# Side-chain replacements in a minibinder against the chaperone NapD

The surface that this binder covered on NapD, a chaperone from a Candidatus Competibacteraceae bacterium, was made mostly of β-strands. It combined a valine-rich hydrophobic patch with a tyrosine, a serine and some charged side chains. All structures and outcomes here were computed, so better and worse refer to predicted interfaces and never to measured affinities.

Target sequence: MSQNVHIASLVVLTQPDSWRTIHDAILALPGATVPASDPVGKLVVVLETETESDILSMTTQITAMKGVLTANLVYHQIEDAATLEEEL

Starting binder, 89 residues: SDDDPGTIYTPADAERLVEELMQLIDKVVADARRPNPDKARIYRNLDEAFRIASRLRRAYRQGGDNSPQAQDNFRQFAIKAAIAFALLQ

The predicted pose of the binder on its target:
Amino acid sequence: MSQNVHIASLVVLTQPDSWRTIHDAILALPGATVPASDPVGKLVVVLETETESDILSMTTQITAMKGVLTANLVYHQIEDAATLEEEL
Amino acid sequence: SDDDPGTIYTPADAERLVEELMQLIDKVVADARRPNPDKARIYRNLDEAFRIASRLRRAYRQGGDNSPQAQDNFRQFAIKAAIAFALLQ
Repeated sequence: MSQNVHIASLVVLTQPDSWRTIHDAILALPGATVPASDPVGKLVVVLETETESDILSMTTQITAMKGVLTANLVYHQIEDAATLEEEL
Repeated sequence: SDDDPGTIYTPADAERLVEELMQLIDKVVADARRPNPDKARIYRNLDEAFRIASRLRRAYRQGGDNSPQAQDNFRQFAIKAAIAFALLQ
């Protein structure tokens, strides 16, 4: 793999009472950062992983966190078109 | 599937990036007819994202770029686009 980084960004909407707990849980995920947040329950999340399947798995985990209302992928897949088949 | 794991960005990836950004801009323009107190911030973040995407497209049309600077550009693009979307919500 000539580029070992898959990058995605999400907008995560949460119940306001849960935003800090969700923020901390997201930061515990490997390769995840939260460059912007608002206590009203809006988090901007960036995922930087070695594989696209990690992006999908982490997005699913975030969506399943208690208090998460939505997790919308804003940008991803630029590396995906280039990384196929040598693995599967 | 034509998804190649582990390969650097290709010219097709760069063209797809610009195409996706154009679709994002279309959504923002459609919403701009509604009052939004964050409109100036939305446009500023989209303008920055567009400048980054254009720079990336040019670099990949010239043979690709996987330097640390290119990776930072993708990260900044992802952040700017996501901030604009969050402000639309």

At the start, the binder's third helix made most of the contacts. Its Ile79 lay against target Pro35 and Val46, Ala82 against Val44 and Val74, Ile83 against Ala36, and Phe85 against Val11 and Val74. Binder Ala86 also touched target Val11. Binder Phe77 and Ala78, with Leu17 from the first helix, gathered around target Tyr75. The backbones of binder Ala78 and Ala86 hydrogen-bonded to target Ser9 and Lys42, respectively, and binder Arg75 formed a salt bridge with target Glu48.

At each step, a script made replacements in the incumbent, the best design up to that point. Replacements always refer to the binder.

## Step 1: p.Asp13Gln/p.Gln71Met

The replacements p.Asp13Gln/p.Gln71Met gave a worse predicted binder. Binder Asp13, in the first helix, had made no lasting contact, while Gln71, in the third, had grazed target Gln3, Val5 and Ile7. The variant could not be placed reliably on the target, so there were no new contacts to explain the loss. The starting design remained the incumbent.

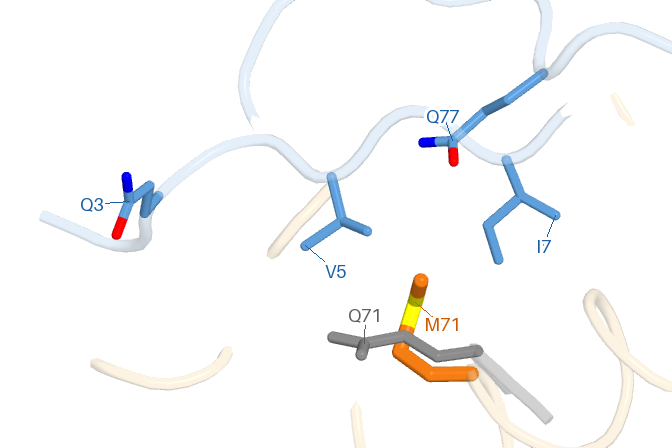
The p.Gln71Met site near target Gln3, Val5, Ile7 and Gln77, with the old side chain gray, the new one orange and target residues blue. In every panel, a dashed line is a polar contact in that particular model; the text counts only contacts that most of the models share.

## Step 2: p.Asp3Arg/p.Pro5His

Relative to the incumbent, p.Asp3Arg/p.Pro5His was predicted to bind about the same. Both positions lay in the binder's N-terminal loop, previously uninvolved in the interface. Arg3 stayed clear, His5 brushed target Ser2 and Asn4, and the binder moved somewhat. Even a charge reversal seemed to matter little this far out, and the pair was not kept.

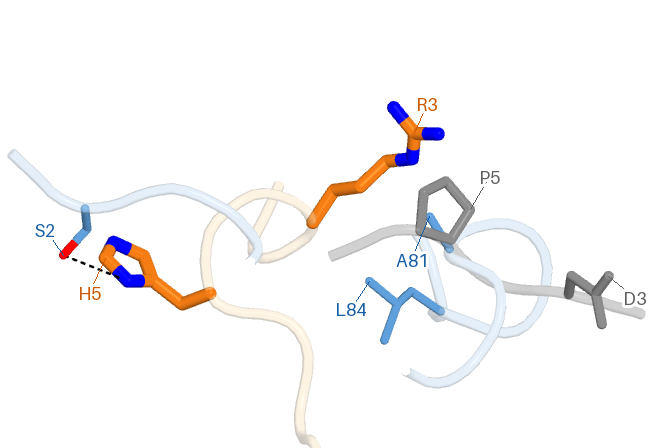
The p.Asp3Arg/p.Pro5His sites with target Ser2, Ala81 and Leu84, the old binder superimposed on the new pose.

## Step 3: p.Phe74Tyr/p.Phe85Leu

The p.Phe74Tyr/p.Phe85Leu variant's predicted affinity increased greatly. In the third helix, binder Phe74 had only skimmed target Ile7 and Tyr75, whereas Tyr74 rested against Gln77. Further along, binder Leu85 kept the phenylalanine's contact with target Val74 but gave up Val11. The binder readjusted, bringing its Phe50, in the second helix, onto target Tyr75.

A smaller hydrophobic side chain at 85 may have let the helices settle more comfortably, although this step could not separate the two replacements. Both entered the new incumbent.

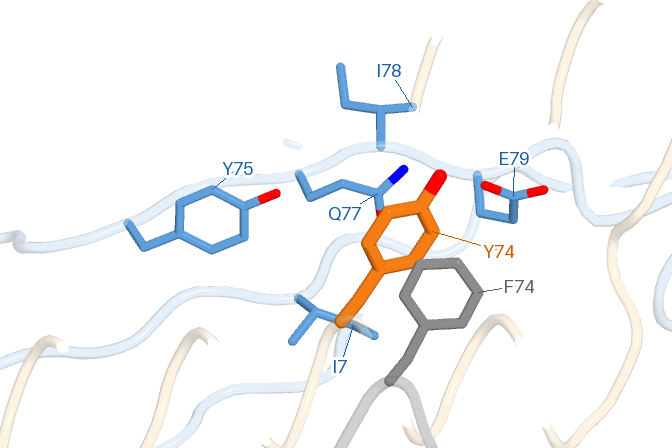
The p.Phe74Tyr site beside target Ile7, Tyr75, Gln77, Ile78 and Glu79.

## Step 4: p.Arg57Tyr/p.Asn66Ser

The pair p.Arg57Tyr/p.Asn66Ser brought no real change in predicted binding. Binder Arg57, in the second helix, had lightly touched target Gln77 and Ile78. Tyr57 leaned on both and hydrogen-bonded to the Ile78 backbone, while Ser66, in a binder loop, newly grazed target Asn4. These added peripheral contacts yielded no net benefit, and the incumbent stood.

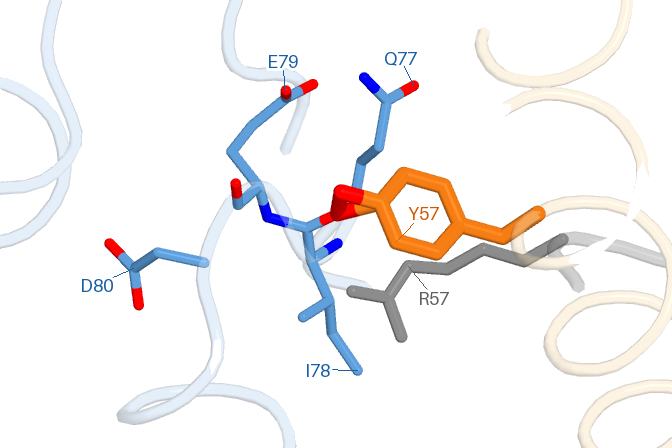
The p.Arg57Tyr site beside target Gln77, Ile78, Glu79 and Asp80.

## Step 5: p.Pro68Glu/p.Ala82Asn

Compared with the incumbent, p.Pro68Glu/p.Ala82Asn was expected to bind far worse. Binder position 68, early in the third helix, stayed off the target. Ala82 had held its methyl group against target Val44 and Val74. In a different docking arrangement, Asn82 instead met target Ile7, Ala8, Ser9 and Tyr75, and hydrogen-bonded with Ser9.

A larger, polar side chain probably could not fit by the valines, and hydrogen bonds elsewhere did not compensate. The variant was discarded.

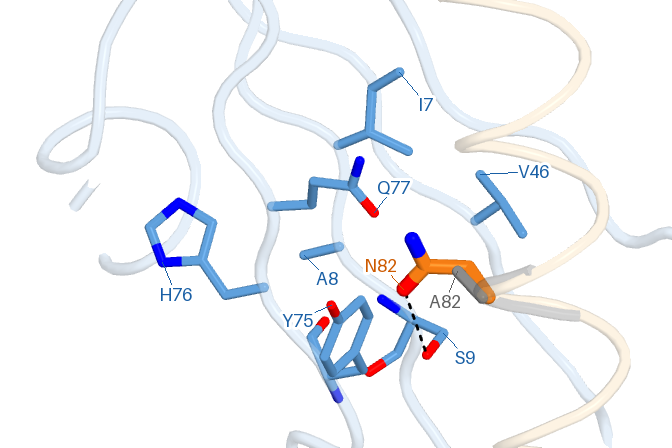
The p.Ala82Asn site with target Ile7, Ala8, Ser9, Val46 and Tyr75 to Gln77, the old binder overlaid on the new pose.

## Step 6: p.Phe77Met/p.Ala82Val

The p.Phe77Met/p.Ala82Val variant's computed affinity fell sharply. Binder Met77 lost the contact that Phe77 had made with target Tyr75. In another altered docking, binder Val82 left target Val44 and Val74 for Ile7, Ser9 and Tyr75, with a backbone hydrogen bond to Ser9.

Valine is hydrophobic, so its resemblance to Asn82 suggested that size was the trouble, though losing the aromatic ring at 77 could also have contributed. Neither replacement was kept.

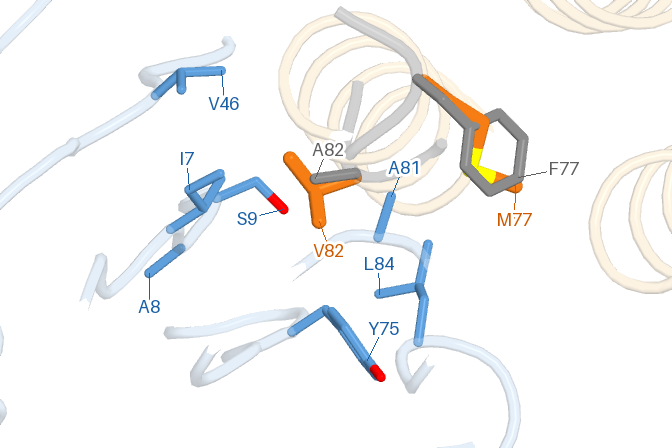
The p.Phe77Met/p.Ala82Val sites with target Ile7, Ser9, Val46 and Tyr75, the old binder overlaid on the new pose.

## Step 7: p.Gly64Phe/p.Gln71Thr

With p.Gly64Phe/p.Gln71Thr, the prediction was a worse binder. Loop position 64 touched the target neither before nor after. Binder Thr71 exchanged glutamine's faint contacts with target Val5 and Ile7 for one with Glu79. Binder Arg57 also gained contact with target Gln77, and binder Ile83 with Val44.

These contacts did not account for the decline. Removing a flexible loop glycine, or putting β-branched threonine in a helix, may have strained the binder. The incumbent was retained.

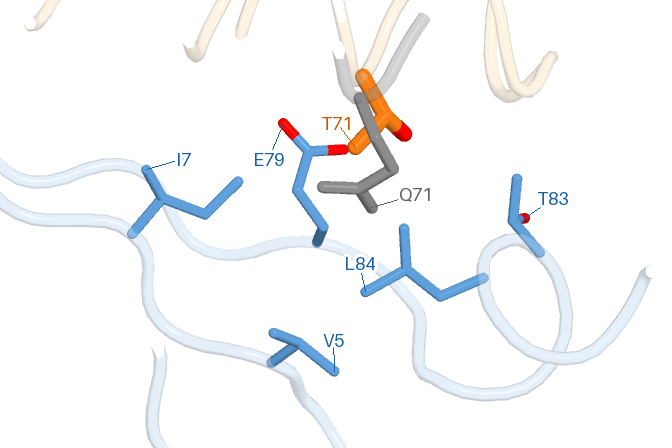
The p.Gln71Thr site with target Val5, Ile7, Glu79, Thr83 and Leu84.

## Step 8: p.Arg75Met/p.Ile83Leu

Against the incumbent, p.Arg75Met/p.Ile83Leu was modelled as binding far worse. Binder Met75 lay against target Ile7 and Val46 but, being uncharged, could not maintain the salt bridge to Glu48. Binder Leu83 met target Val44 where isoleucine had met Ala36, and the binder slid. The lost charge pair was a plausible cause, with the reshaped side chain at 83 another. The pair was dropped.

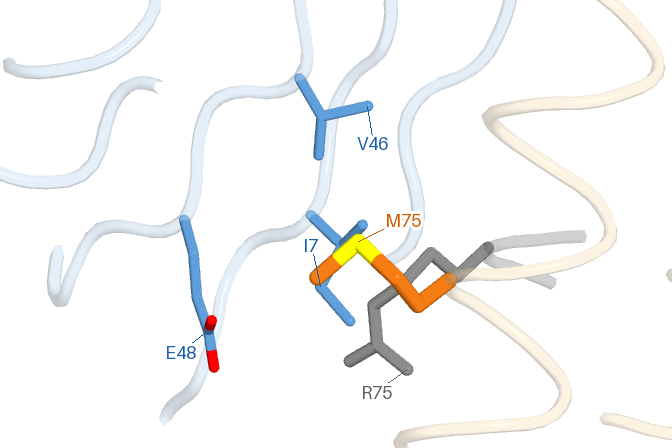
The p.Arg75Met site beside target Ile7, Val46 and Glu48.

## Step 9: p.Arg57Gln/p.Ala78Pro

The p.Arg57Gln/p.Ala78Pro variant's predicted affinity decreased. Binder Gln57 made firmer contact with target Gln77 than arginine had. Binder Pro78 preserved the backbone hydrogen bond to target Ser9 and the contact with Tyr75, and also reached Gln77. As the binder moved, its Ala53 met target Tyr75, and its Arg75 switched salt-bridge partners from Glu48 to Glu79.

Proline lacks the amide hydrogen that a helix needs, so it may have distorted the main binding helix. The incumbent stayed.

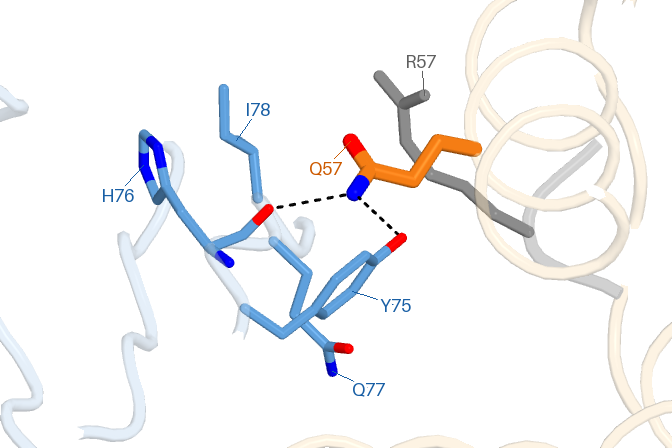
The p.Arg57Gln site beside target Tyr75, His76, Gln77 and Ile78.

## Step 10: p.Ile79Met/p.Ala81Leu

The combination p.Ile79Met/p.Ala81Leu made a much worse predicted binder. Binder Ile79 had spanned target Pro35 and Val46, while Met79 kept Val46 but traded Pro35 for Ile7. Binder Ala81 had just reached target Val74, while Leu81 lay against Tyr75. The whole binder docked differently. Both new side chains were hydrophobic, so shape and bulk were the likelier problems. Neither was carried forward.

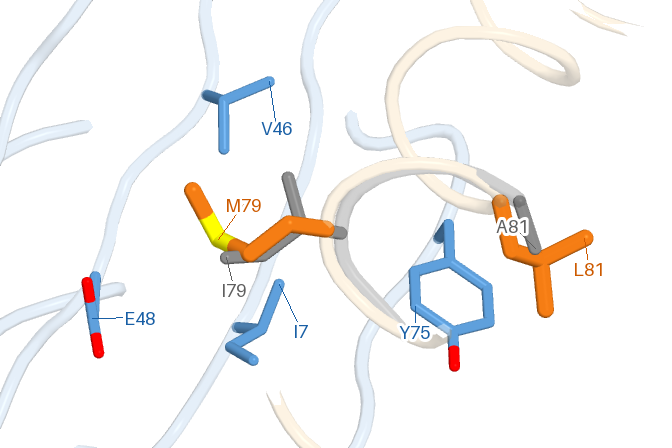
The p.Ile79Met/p.Ala81Leu sites with target Ile7, Val46, Glu48 and Tyr75, the old binder superimposed on the new pose.

## Step 11: p.Gln71Arg/p.Ala82Asn

Relative to the incumbent, p.Gln71Arg/p.Ala82Asn was predicted to bind far worse. The binder again docked differently, with its Arg71 grazing target Ala81 instead of Val5 and Ile7. Binder Asn82 abandoned target Val44 and Val74 for the same contacts around Ser9 as in step 5. This repetition with a different companion pointed to Asn82 as the likely cause. The variant was set aside.

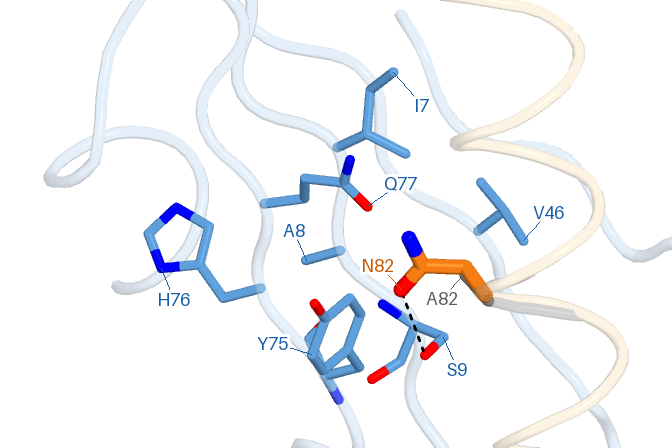
The p.Ala82Asn site with target Ile7, Ala8, Ser9, Val46 and Tyr75 to Gln77, the old binder overlaid on the new pose.

## Step 12: p.Arg61Lys/p.Ile79Phe

The p.Arg61Lys/p.Ile79Phe variant's modelled affinity dropped steeply. In a changed docking, binder Phe79 kept target Val46 but lost Pro35. Binder Lys61, in the second helix, met target Glu87, whereas arginine had skimmed Glu79 and Asp80. Like methionine before it, the ring at 79 seemed unable to reproduce isoleucine's compact, branched fit. The incumbent was unchanged.

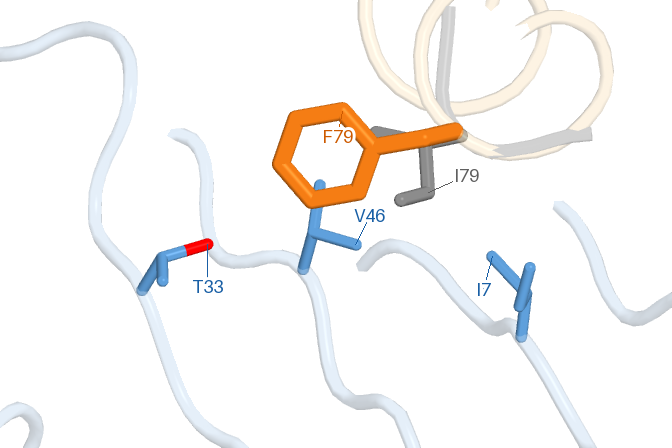
The p.Ile79Phe site with target Ile7, Thr33 and Val46, the old binder superimposed on the new pose.

## Step 13: p.Arg61Ser/p.Asn66Leu

The replacements p.Arg61Ser/p.Asn66Leu produced a weaker predicted binder. Binder Ser61 lost arginine's light contacts with target Glu79 and Asp80, Leu66 brushed target Asn4, and the binder moved somewhat. Removing a positive charge near acidic residues may have cost something, but such marginal contacts left the cause unclear. Neither replacement was adopted.

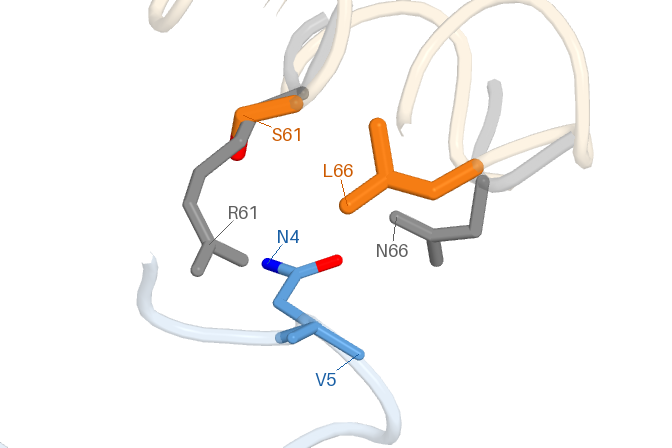
The p.Arg61Ser/p.Asn66Leu sites with target Asn4 and Val5, the old binder overlaid on the new pose.

## Step 14: p.Gln71Arg/p.Tyr74Phe

Compared with the incumbent, p.Gln71Arg/p.Tyr74Phe was expected to bind better. With a modest repositioning, binder Arg71 settled against target Val5, which glutamine had only grazed. Arginine's long aliphatic stem can cover a hydrophobic residue while its charged tip stays solvated.

Binder Phe74, restored to its starting identity, kept the contact with target Gln77, so that contact did not need the tyrosine hydroxyl. Neither replacement was tested alone. This variant, still carrying Leu85, became the incumbent.

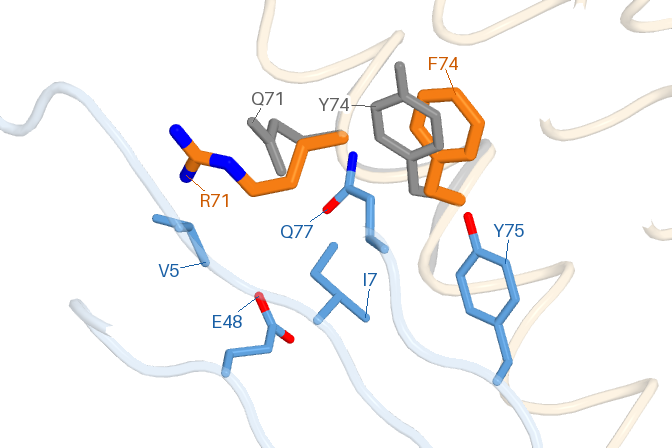
The p.Gln71Arg/p.Tyr74Phe sites with target Val5, Ile7, Glu48, Tyr75 and Gln77, the old binder overlaid on the new pose.

## Step 15: p.Ile8Val/p.Phe74Leu

The p.Ile8Val/p.Phe74Leu variant's predicted affinity was roughly maintained. Binder loop position 8 remained away from the target. Binder Leu74 only skimmed target Ile7, Tyr75 and Gln77, where phenylalanine had rested firmly on Gln77. An aromatic ring at 74 therefore appeared dispensable, but without a gain the incumbent stood.

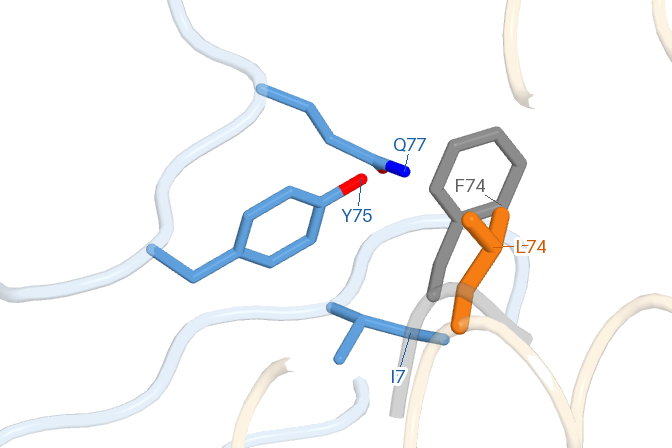
The p.Phe74Leu site beside target Ile7, Tyr75 and Gln77.

## Step 16: p.Ala53Val/p.Gln62Glu

The pair p.Ala53Val/p.Gln62Glu left predicted binding essentially unchanged. In the binder's second helix, Val53 turned alanine's light touch on target Tyr75 into a fuller contact, and position 62 stayed out of the interface. There seemed to be room for a slightly larger hydrophobic group here, but no reward for it. The pair was not kept.

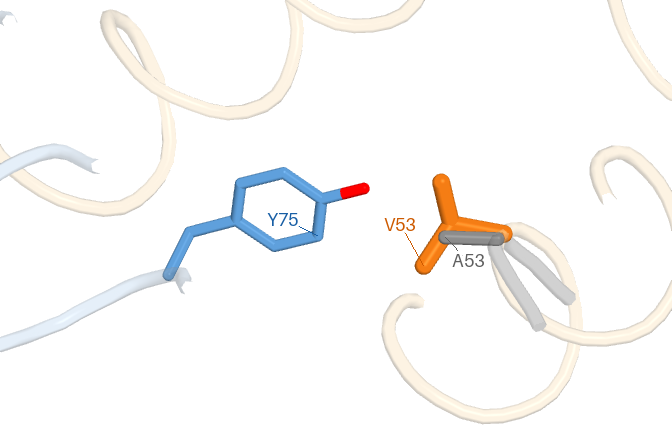
The p.Ala53Val site beside target Tyr75.

## Step 17: p.Gly6Asn/p.Arg61Lys

Against the incumbent, p.Gly6Asn/p.Arg61Lys was computed to bind about equally well. Binder loop position 6 made no contact either way. Binder Lys61 lost the contact that Arg61 by then made with target Glu79, while binder Arg71 gained a salt bridge to Glu48. Tolerance of Lys61 here suggested that Phe79 had been the main problem in step 12. The incumbent remained.

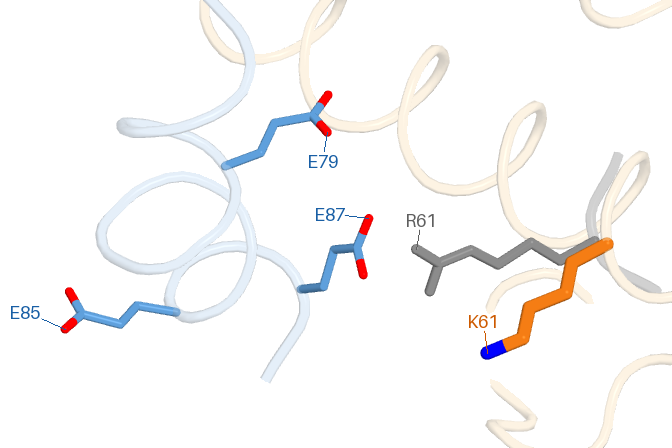
The p.Arg61Lys site with target Glu79, Glu85 and Glu87.

## Step 18: p.Ala53Lys/p.Ser54Arg

The p.Ala53Lys/p.Ser54Arg variant's expected affinity declined. The binder docked differently, with its Lys53 grazing target Glu79 where alanine had been near Tyr75. Position 54 made no lasting contact before or after. A long, charged side chain may have suited the space beside the tyrosine less well than alanine or valine, though Arg54 could have shared the blame. Both were discarded.

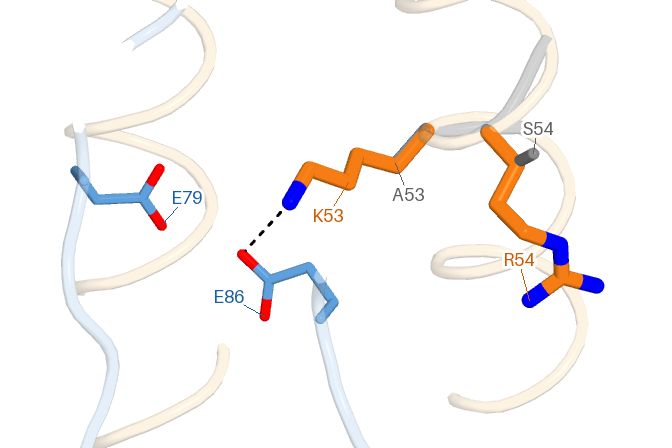
The p.Ala53Lys/p.Ser54Arg sites with target Glu79 and Glu86, the old binder superimposed on the new pose.

## Step 19: p.Arg75His/p.Ala81Leu

With p.Arg75His/p.Ala81Leu, the prediction was a far worse binder. Binder His75, shorter than arginine and mostly uncharged, met target Val46 and lost the salt bridge to Glu48. Binder Leu81 again lay against target Tyr75 rather than near Val74. As the binder moved, its Phe50 and Ala82 both lost target Val74, although its Gln89 gained a backbone hydrogen bond to Lys42.

Removing Arg75 and enlarging Ala81 had each accompanied a large predicted loss before, and either could have been responsible. The incumbent was retained.

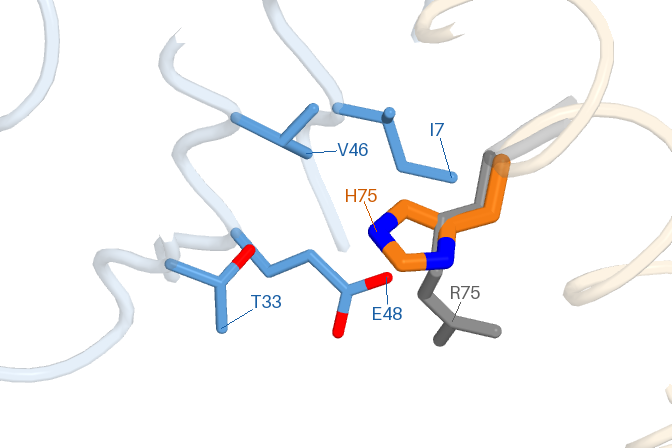
The p.Arg75His site with target Ile7, Thr33, Val46 and Glu48.

## The resulting design

The best design was the one from step 14. It differed from the start only by p.Gln71Arg/p.Phe85Leu, since position 74 had returned to phenylalanine. Its modelled interface was confident, and it was predicted to bind far better than the starting design.

Final sequence: SDDDPGTIYTPADAERLVEELMQLIDKVVADARRPNPDKARIYRNLDEAFRIASRLRRAYRQGGDNSPQARDNFRQFAIKAAIALALLQ

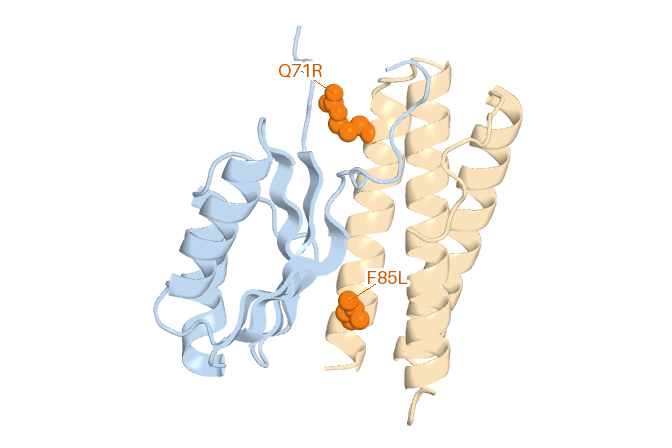
The final complex, with the target pale blue, the binder pale orange and the side chains that differed from the start as orange spheres.

## What the predictions favored on NapD

The predictions favored a helix fitted closely to the target's hydrophobic strands, with small side chains at binder positions 78, 81 and 82. Ala82 sat against target Val44 and Val74, and the backbones of Ala78 and Ala86 hydrogen-bonded to target Ser9 and Lys42. Medium-sized aliphatic residues completed the core: binder Ile79 on target Pro35 and Val46, Ile83 on Ala36 and Val44, and Leu85 on Val74.

Around that core, the favored design placed binder Phe50 and Phe77 against target Tyr75, paired Arg75 with target Glu48, and laid Arg71 over target Val5. Binder position 74 accepted phenylalanine, tyrosine or leucine, and extra contacts from positions 53 and 57 brought no predicted gain.

The changes to avoid, judged from paired replacements, were added bulk at binder positions 81 and 82, methionine or phenylalanine at 79, loss of arginine at 75, and probably proline at 78 or lysine at 53. New contacts did not make up for disturbing the helix's fit against the target's valines or its salt bridge to Glu48.